An arginine flanked by a second arginine, with an aspartate and a tyrosine nearby on the same helix, marks this site on DNA topoisomerase 1 (topA) from Thermoplasma acidophilum. Beside the helix lie a glycine-rich loop and a set of strands.

Target sequence: FRIIIAEKADAGRRIAYFLSGGQVKSHRAKGTSYLEFEYNGSKTYLIPLSGHIVEADFESGYSDWNKIDLSDLIDARIVKNIKNKVAYQTLQAFRGKVEEIVIATDYDREGELIGVEALDIIKEGKEEIRRAKFSAL

Starting antibody Fv: VH: EVQLVQSGAEVKKPGATVKISCKVSGYTFTDYYIHWVQQAPGKGLEWMGRVDPESGETYYNQKFKDKATITADKSTDTAYMELSSLRSEDTAVYFCATEPWLYGYFDYWGQGTLVTVSS VL: DIQMTQSPSSVSASVGDRVTITCKASQDISSWVAWYQQKPGKAPKLLIYAASSLQSGVPSRFSGSGSGTDFTLTISSLQPEDFATYYCQQADSYTFGGGTKVEIK

The arginine is R13. Target residues carry no prefix, while binder residues take H: for the heavy chain and L: for the light, numbered sequentially along each chain rather than by an antibody scheme. No experiment stands behind the structures or binding outcomes here; all are predictions.

## Step 1: CDR-H3 and CDR-L3

Probably, H:L102M + H:Y103R + L:D92N leaves the binder holding the target just as poorly as the starting design does. The mutations add a positive charge and remove a negative one, but neither design has a reliable placement, so no contacts can be compared. The starting design remains the current lead.

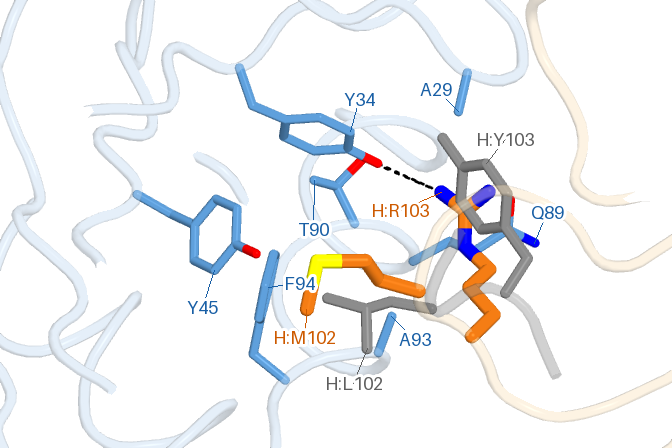
H:Y103R and H:L102M with target residues including A29, Y34 and Y45; in the close-ups, old side chains are gray, new ones orange and target residues blue. In every panel, a dashed line is a polar contact in that particular model; some don't hold up in repeat predictions, and the text doesn't count them.

## Step 2: Tryptophan at L:94

Predicted affinity after H:Y103R + L:D92N + L:Y94W is unchanged, and still poor. With H:L102 retained and a larger ring in CDR-L3, the binder's position is again too uncertain to interpret. Nothing is carried forward.

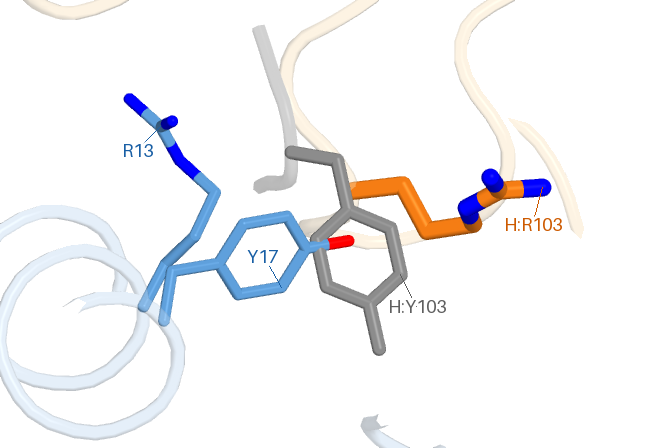
H:Y103R near target R13 and Y17, with the old binder overlaid on the new pose.

## Step 3: The base of CDR-H3

Compared with the current lead, H:T98R + L:A91S + L:D92N produces equally poor modelled binding. An arginine at the base of CDR-H3 and an added hydroxyl in CDR-L3 still yield no defined interface. The starting design stays.

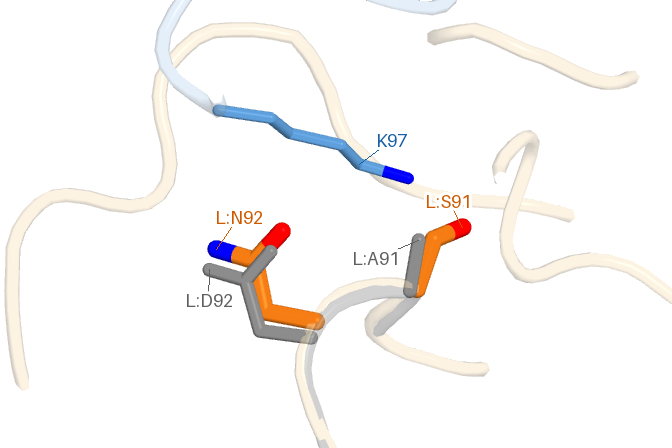
L:D92N and L:A91S with target K97, the old binder overlaid on the new pose.

## Step 4: Lysine at H:103

H:Y103K + L:D92N enters as a predicted improvement on the current lead. The binder now has a credible placement, in which H:K103 grazes R13 and S26 while L:N92 brushes R13 and Y17. Such light contacts do not explain the gain well. Since L:D92N also appears in the earlier steps, the lysine is the likelier contributor, though this step does not isolate it. Both mutations are carried forward.

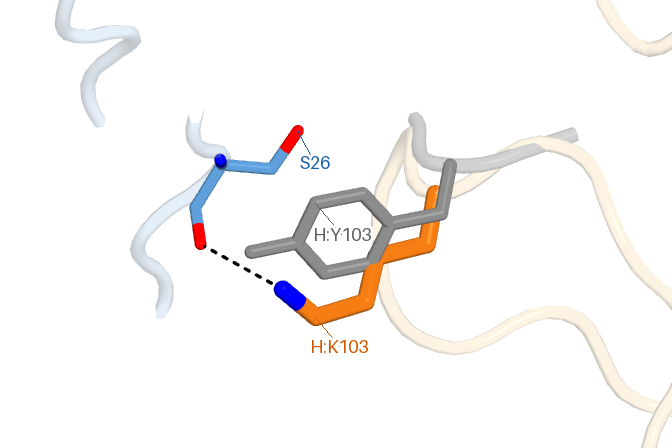
H:Y103K beside target S26, with the old binder overlaid on the new pose.

## Step 5: Larger side chains at H:55 and H:103

H:S55Y + H:K103R is expected to leave the binder gripping the target less tightly. In the current lead, H:S55 of CDR-H2 just reaches S50, and H:K103 skims R13 and S26. The variant has no dependable placement. Either larger side chain may fit badly, but their effects cannot be separated, and neither is kept.

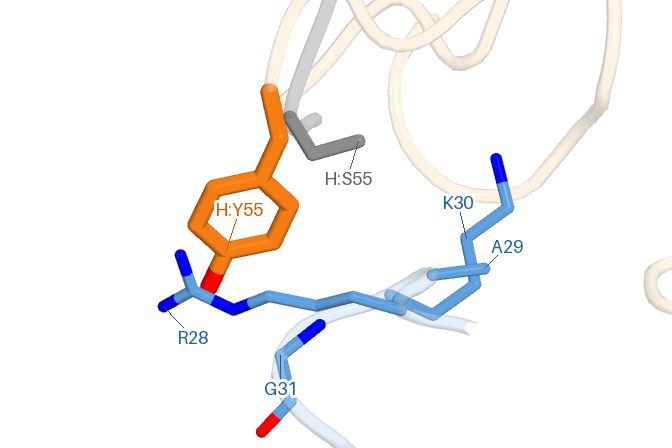
H:S55Y with target R28, A29, K30 and G31, the old binder overlaid on the new pose.

## Step 6: Exchanging acids and aromatics

Computed affinity after H:E57W + L:D28Y + L:Y94E is reduced. Beforehand, H:E57 lies at the fringe of K8, A9 and S50, L:D28 brushes Y17, and L:Y94 hydrogen-bonds to R13. Afterward, the interface is too uncertain to read. A glutamate near R13 might seem attractive, but the set as a whole removes a hydrogen-bonding tyrosine and puts bulky rings at lightly touching positions, any of which could be costly. The current lead stands.

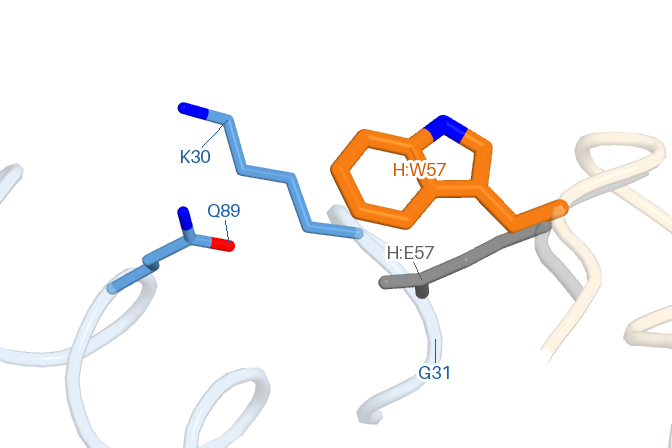
H:E57W with target K30, G31 and Q89, the old binder overlaid on the new pose.

## Step 7: Serine at H:103

H:K103S, set against the current lead, produces looser predicted binding. The lysine's light contact with R13 and S26 gives way to a complex with no trustworthy arrangement. This single mutation shows that the lysine matters more than its contacts suggest, perhaps through reach or charge that serine lacks. H:K103 stays.

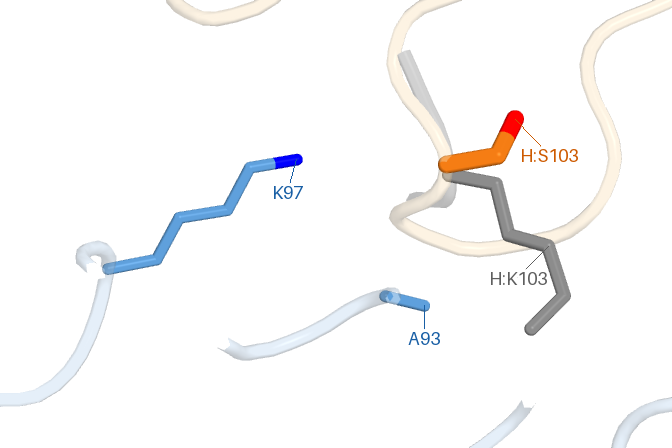
H:K103S with target A93 and K97, the old binder overlaid on the new pose.

## Step 8: CDR-H2 and CDR-L1

H:Y59R + L:W32Y registers as a computed improvement on the current lead. H:Y59 rests against D10; the arginine preserves that packing and adds a salt bridge to the same aspartate, although it comes close to the like charges of R13 and R14.

In CDR-L1, L:W32 lies against R13, Y17, G22 and V24. The smaller tyrosine keeps the packing with Y17 and G22 and the hydrogen bond to the G22 backbone, but gives up R13 and V24. Nearby, L:S30 loses its hydrogen bond to the G21 backbone. The salt bridge plausibly outweighs these losses, though neither mutation is tested alone. Both join the current lead.

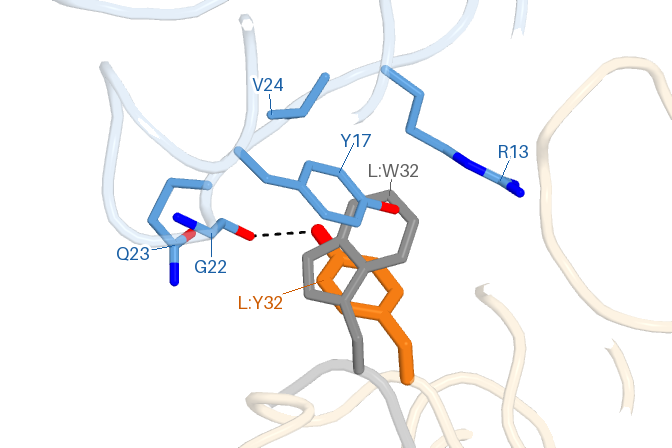
L:W32Y among target R13, Y17, G22, Q23 and V24.

## Step 9: Small polar residues in the light chain

L:S31N + L:A91S is predicted to leave the binder holding the target about as tightly. L:S31 has no consistent contact, and the asparagine only skims Y17, G21 and G22. L:91 hydrogen-bonds to R13 through its backbone, which alanine and serine supply alike.

Elsewhere, H:E99 gains a salt bridge to R13, the H:W101 backbone bonds to S26, and H:L102 meets L35. Hydrogen bonds from H:E57 to S50 and from the H:L102 backbone to S26 disappear, so gains and losses may cancel. Neither mutation is kept.

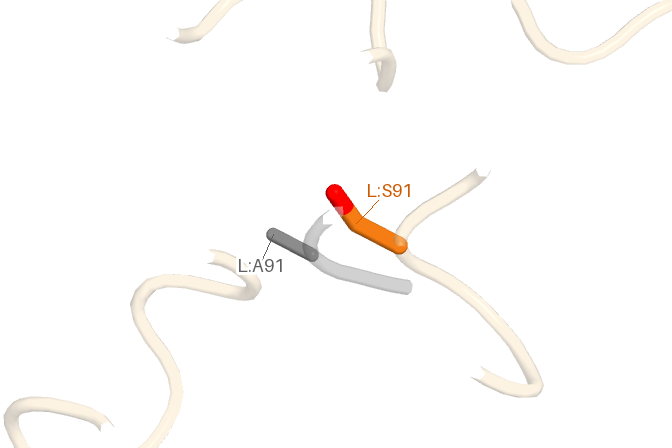
L:A91S, with no target residue near enough to be drawn.

## Step 10: Histidine at H:103 with two reversions

Modelled affinity after H:R59Y + H:K103H + L:Y32W is greatly reduced. The mutations undo step 8, removing the arginine that pairs with D10, and replace a lysine that now hydrogen-bonds to the S26 backbone. No reliable interface remains. The reverted residues support a placement in step 4, which casts suspicion on histidine, shorter than lysine and mostly neutral. The current lead is unchanged.

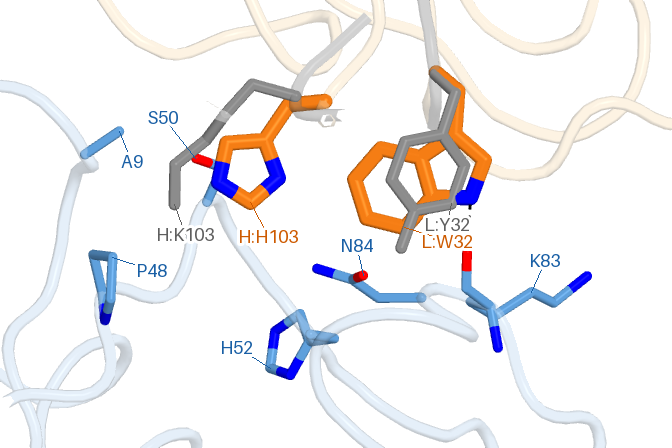
L:Y32W and H:K103H with target residues including A9, P48 and S50, the old binder overlaid on the new pose.

## Step 11: Lysine at H:55

Relative to the current lead, H:S55K produces looser computed binding. The serine only grazes S50, whereas the lysine hydrogen-bonds to it but brings a positive charge close to R28. The H:T30 backbone loses its bond to R28, H:E54 leaves V86, and H:E57 loses its bond to S50.

The contacts gained by H:E99, H:W101 and H:L102 in step 9 reappear without compensating. Repulsion from R28 probably unsettles this edge of the interface, and H:S55 is retained.

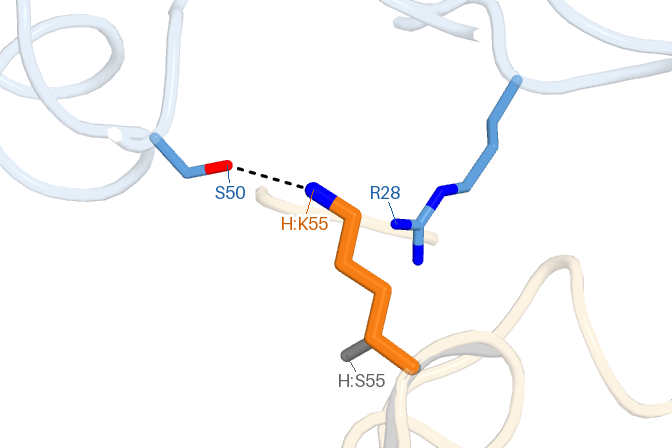
H:S55K near target R28 and S50, with the old binder overlaid on the new pose.

## Step 12: Two tryptophans and an arginine

H:R59W + H:K103R + L:Y32W enters as a large predicted regression from the current lead. The affected contacts are the D10 salt bridge, the bond to the S26 backbone, and the fit against Y17 and G22; the variant cannot be placed reliably. Tryptophan cannot form a salt bridge, and arginine at H:103 again accompanies an undefined interface, but no single mutation can be blamed. None is kept.

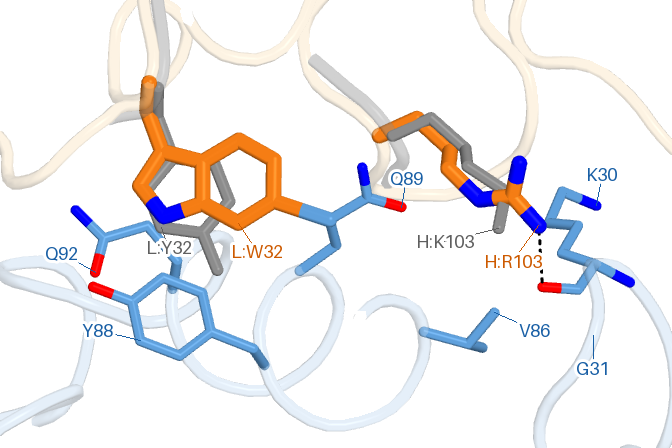
L:Y32W and H:K103R with target residues including K30, V86 and Y88, the old binder overlaid on the new pose.

## Step 13: Positions L:30 and L:92

L:S30Y + L:N92D is expected to leave the binder holding the target more tightly. Where L:S30 merely brushes G22, the tyrosine lies against Y17, G21 and G22; glycines leave their backbone accessible to a flat ring. Restoring aspartate at L:92 replaces a faint contact with R13 by a salt bridge to R14.

R13 also gains a salt bridge from H:E99 and hydrogen bonds from L:Y94 and the H:L102 backbone. Better packing and charge pairing may both contribute, and the mutations are carried forward together.

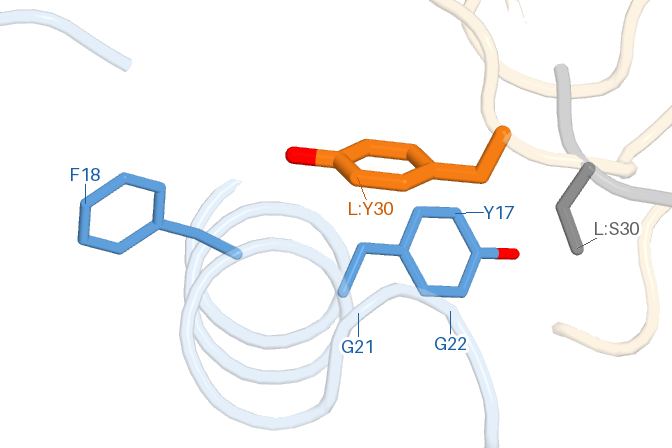
L:S30Y with target Y17, F18, G21 and G22.

## Step 14: Lysine at L:94

Predicted affinity after L:Y94K is reduced. The tyrosine's hydrogen bond to R13 is replaced by a positive charge beside that arginine, the likely cause of the decline. The surroundings shift too: L:Y32 gains packing and a hydrogen bond with R13, H:R50 and H:R59 no longer crowd R13, and H:R59 loses its packing against D10 while approaching the like charge of K8. L:Y94 stays.

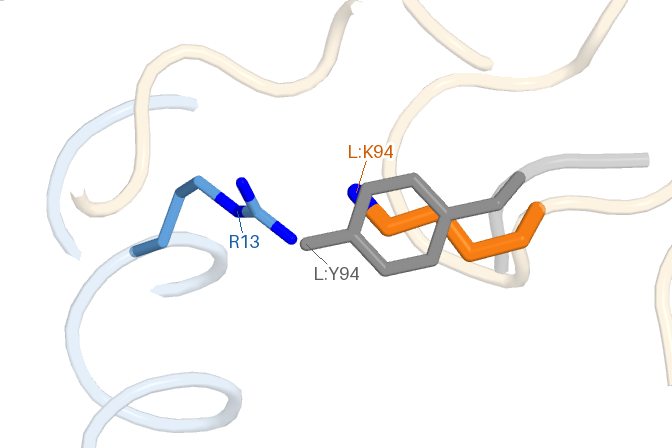
L:Y94K beside target R13.

## The resulting design and what the site favors

The best design is the lead from step 13. It differs from the start by H:Y59R + H:Y103K + L:S30Y + L:W32Y, with L:D92 restored. Its predicted binding is far better than the starting design's, and its interface is modelled with moderate confidence.

Final sequence: VH: EVQLVQSGAEVKKPGATVKISCKVSGYTFTDYYIHWVQQAPGKGLEWMGRVDPESGETRYNQKFKDKATITADKSTDTAYMELSSLRSEDTAVYFCATEPWLKGYFDYWGQGTLVTVSS VL: DIQMTQSPSSVSASVGDRVTITCKASQDIYSYVAWYQQKPGKAPKLLIYAASSLQSGVPSRFSGSGSGTDFTLTISSLQPEDFATYYCQQADSYTFGGGTKVEIK

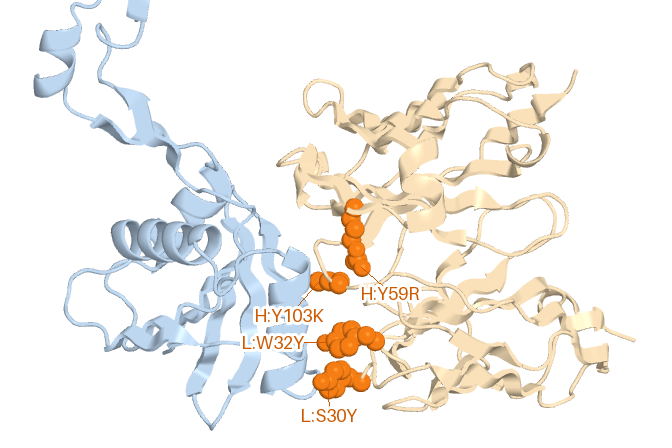
The whole final complex, with the target pale blue, the binder pale orange and side chains that differ from the start as orange spheres.

The predictions favor acids and hydrogen-bond partners around the helix arginines. R13 engages H:E99, L:Y94 and the backbones of H:L102 and L:A91, while R14 pairs with L:D92. Neighboring D10 takes the opposite charge, supplied by H:R50 and H:R59 despite their closeness to R13. Y17 and the glycine loop suit tyrosines at L:30 and L:32, although each arrives alongside another mutation.

On the strands, the modelled interface rests on large hydrophobic side chains. H:W101 covers H27, R28, S33, Y34, L35 and P48, and H:L102 spans L35 and the helix residues A9 and R13. H:D52 and the H:T30 backbone hold R28, while H:E54 rests on V86. None of these binder positions is tested alone. At H:103, against S26, lysine is the only residue tried that appears in a reliable complex.

The predictions argue against replacing that lysine, most directly with serine, and against putting positive charge at H:55 near R28 or at L:94 near R13. On this basic surface, they favor adding a positive side chain only where it has a partner, and step 11 suggests that a hydrogen bond alone may not offset a neighboring arginine.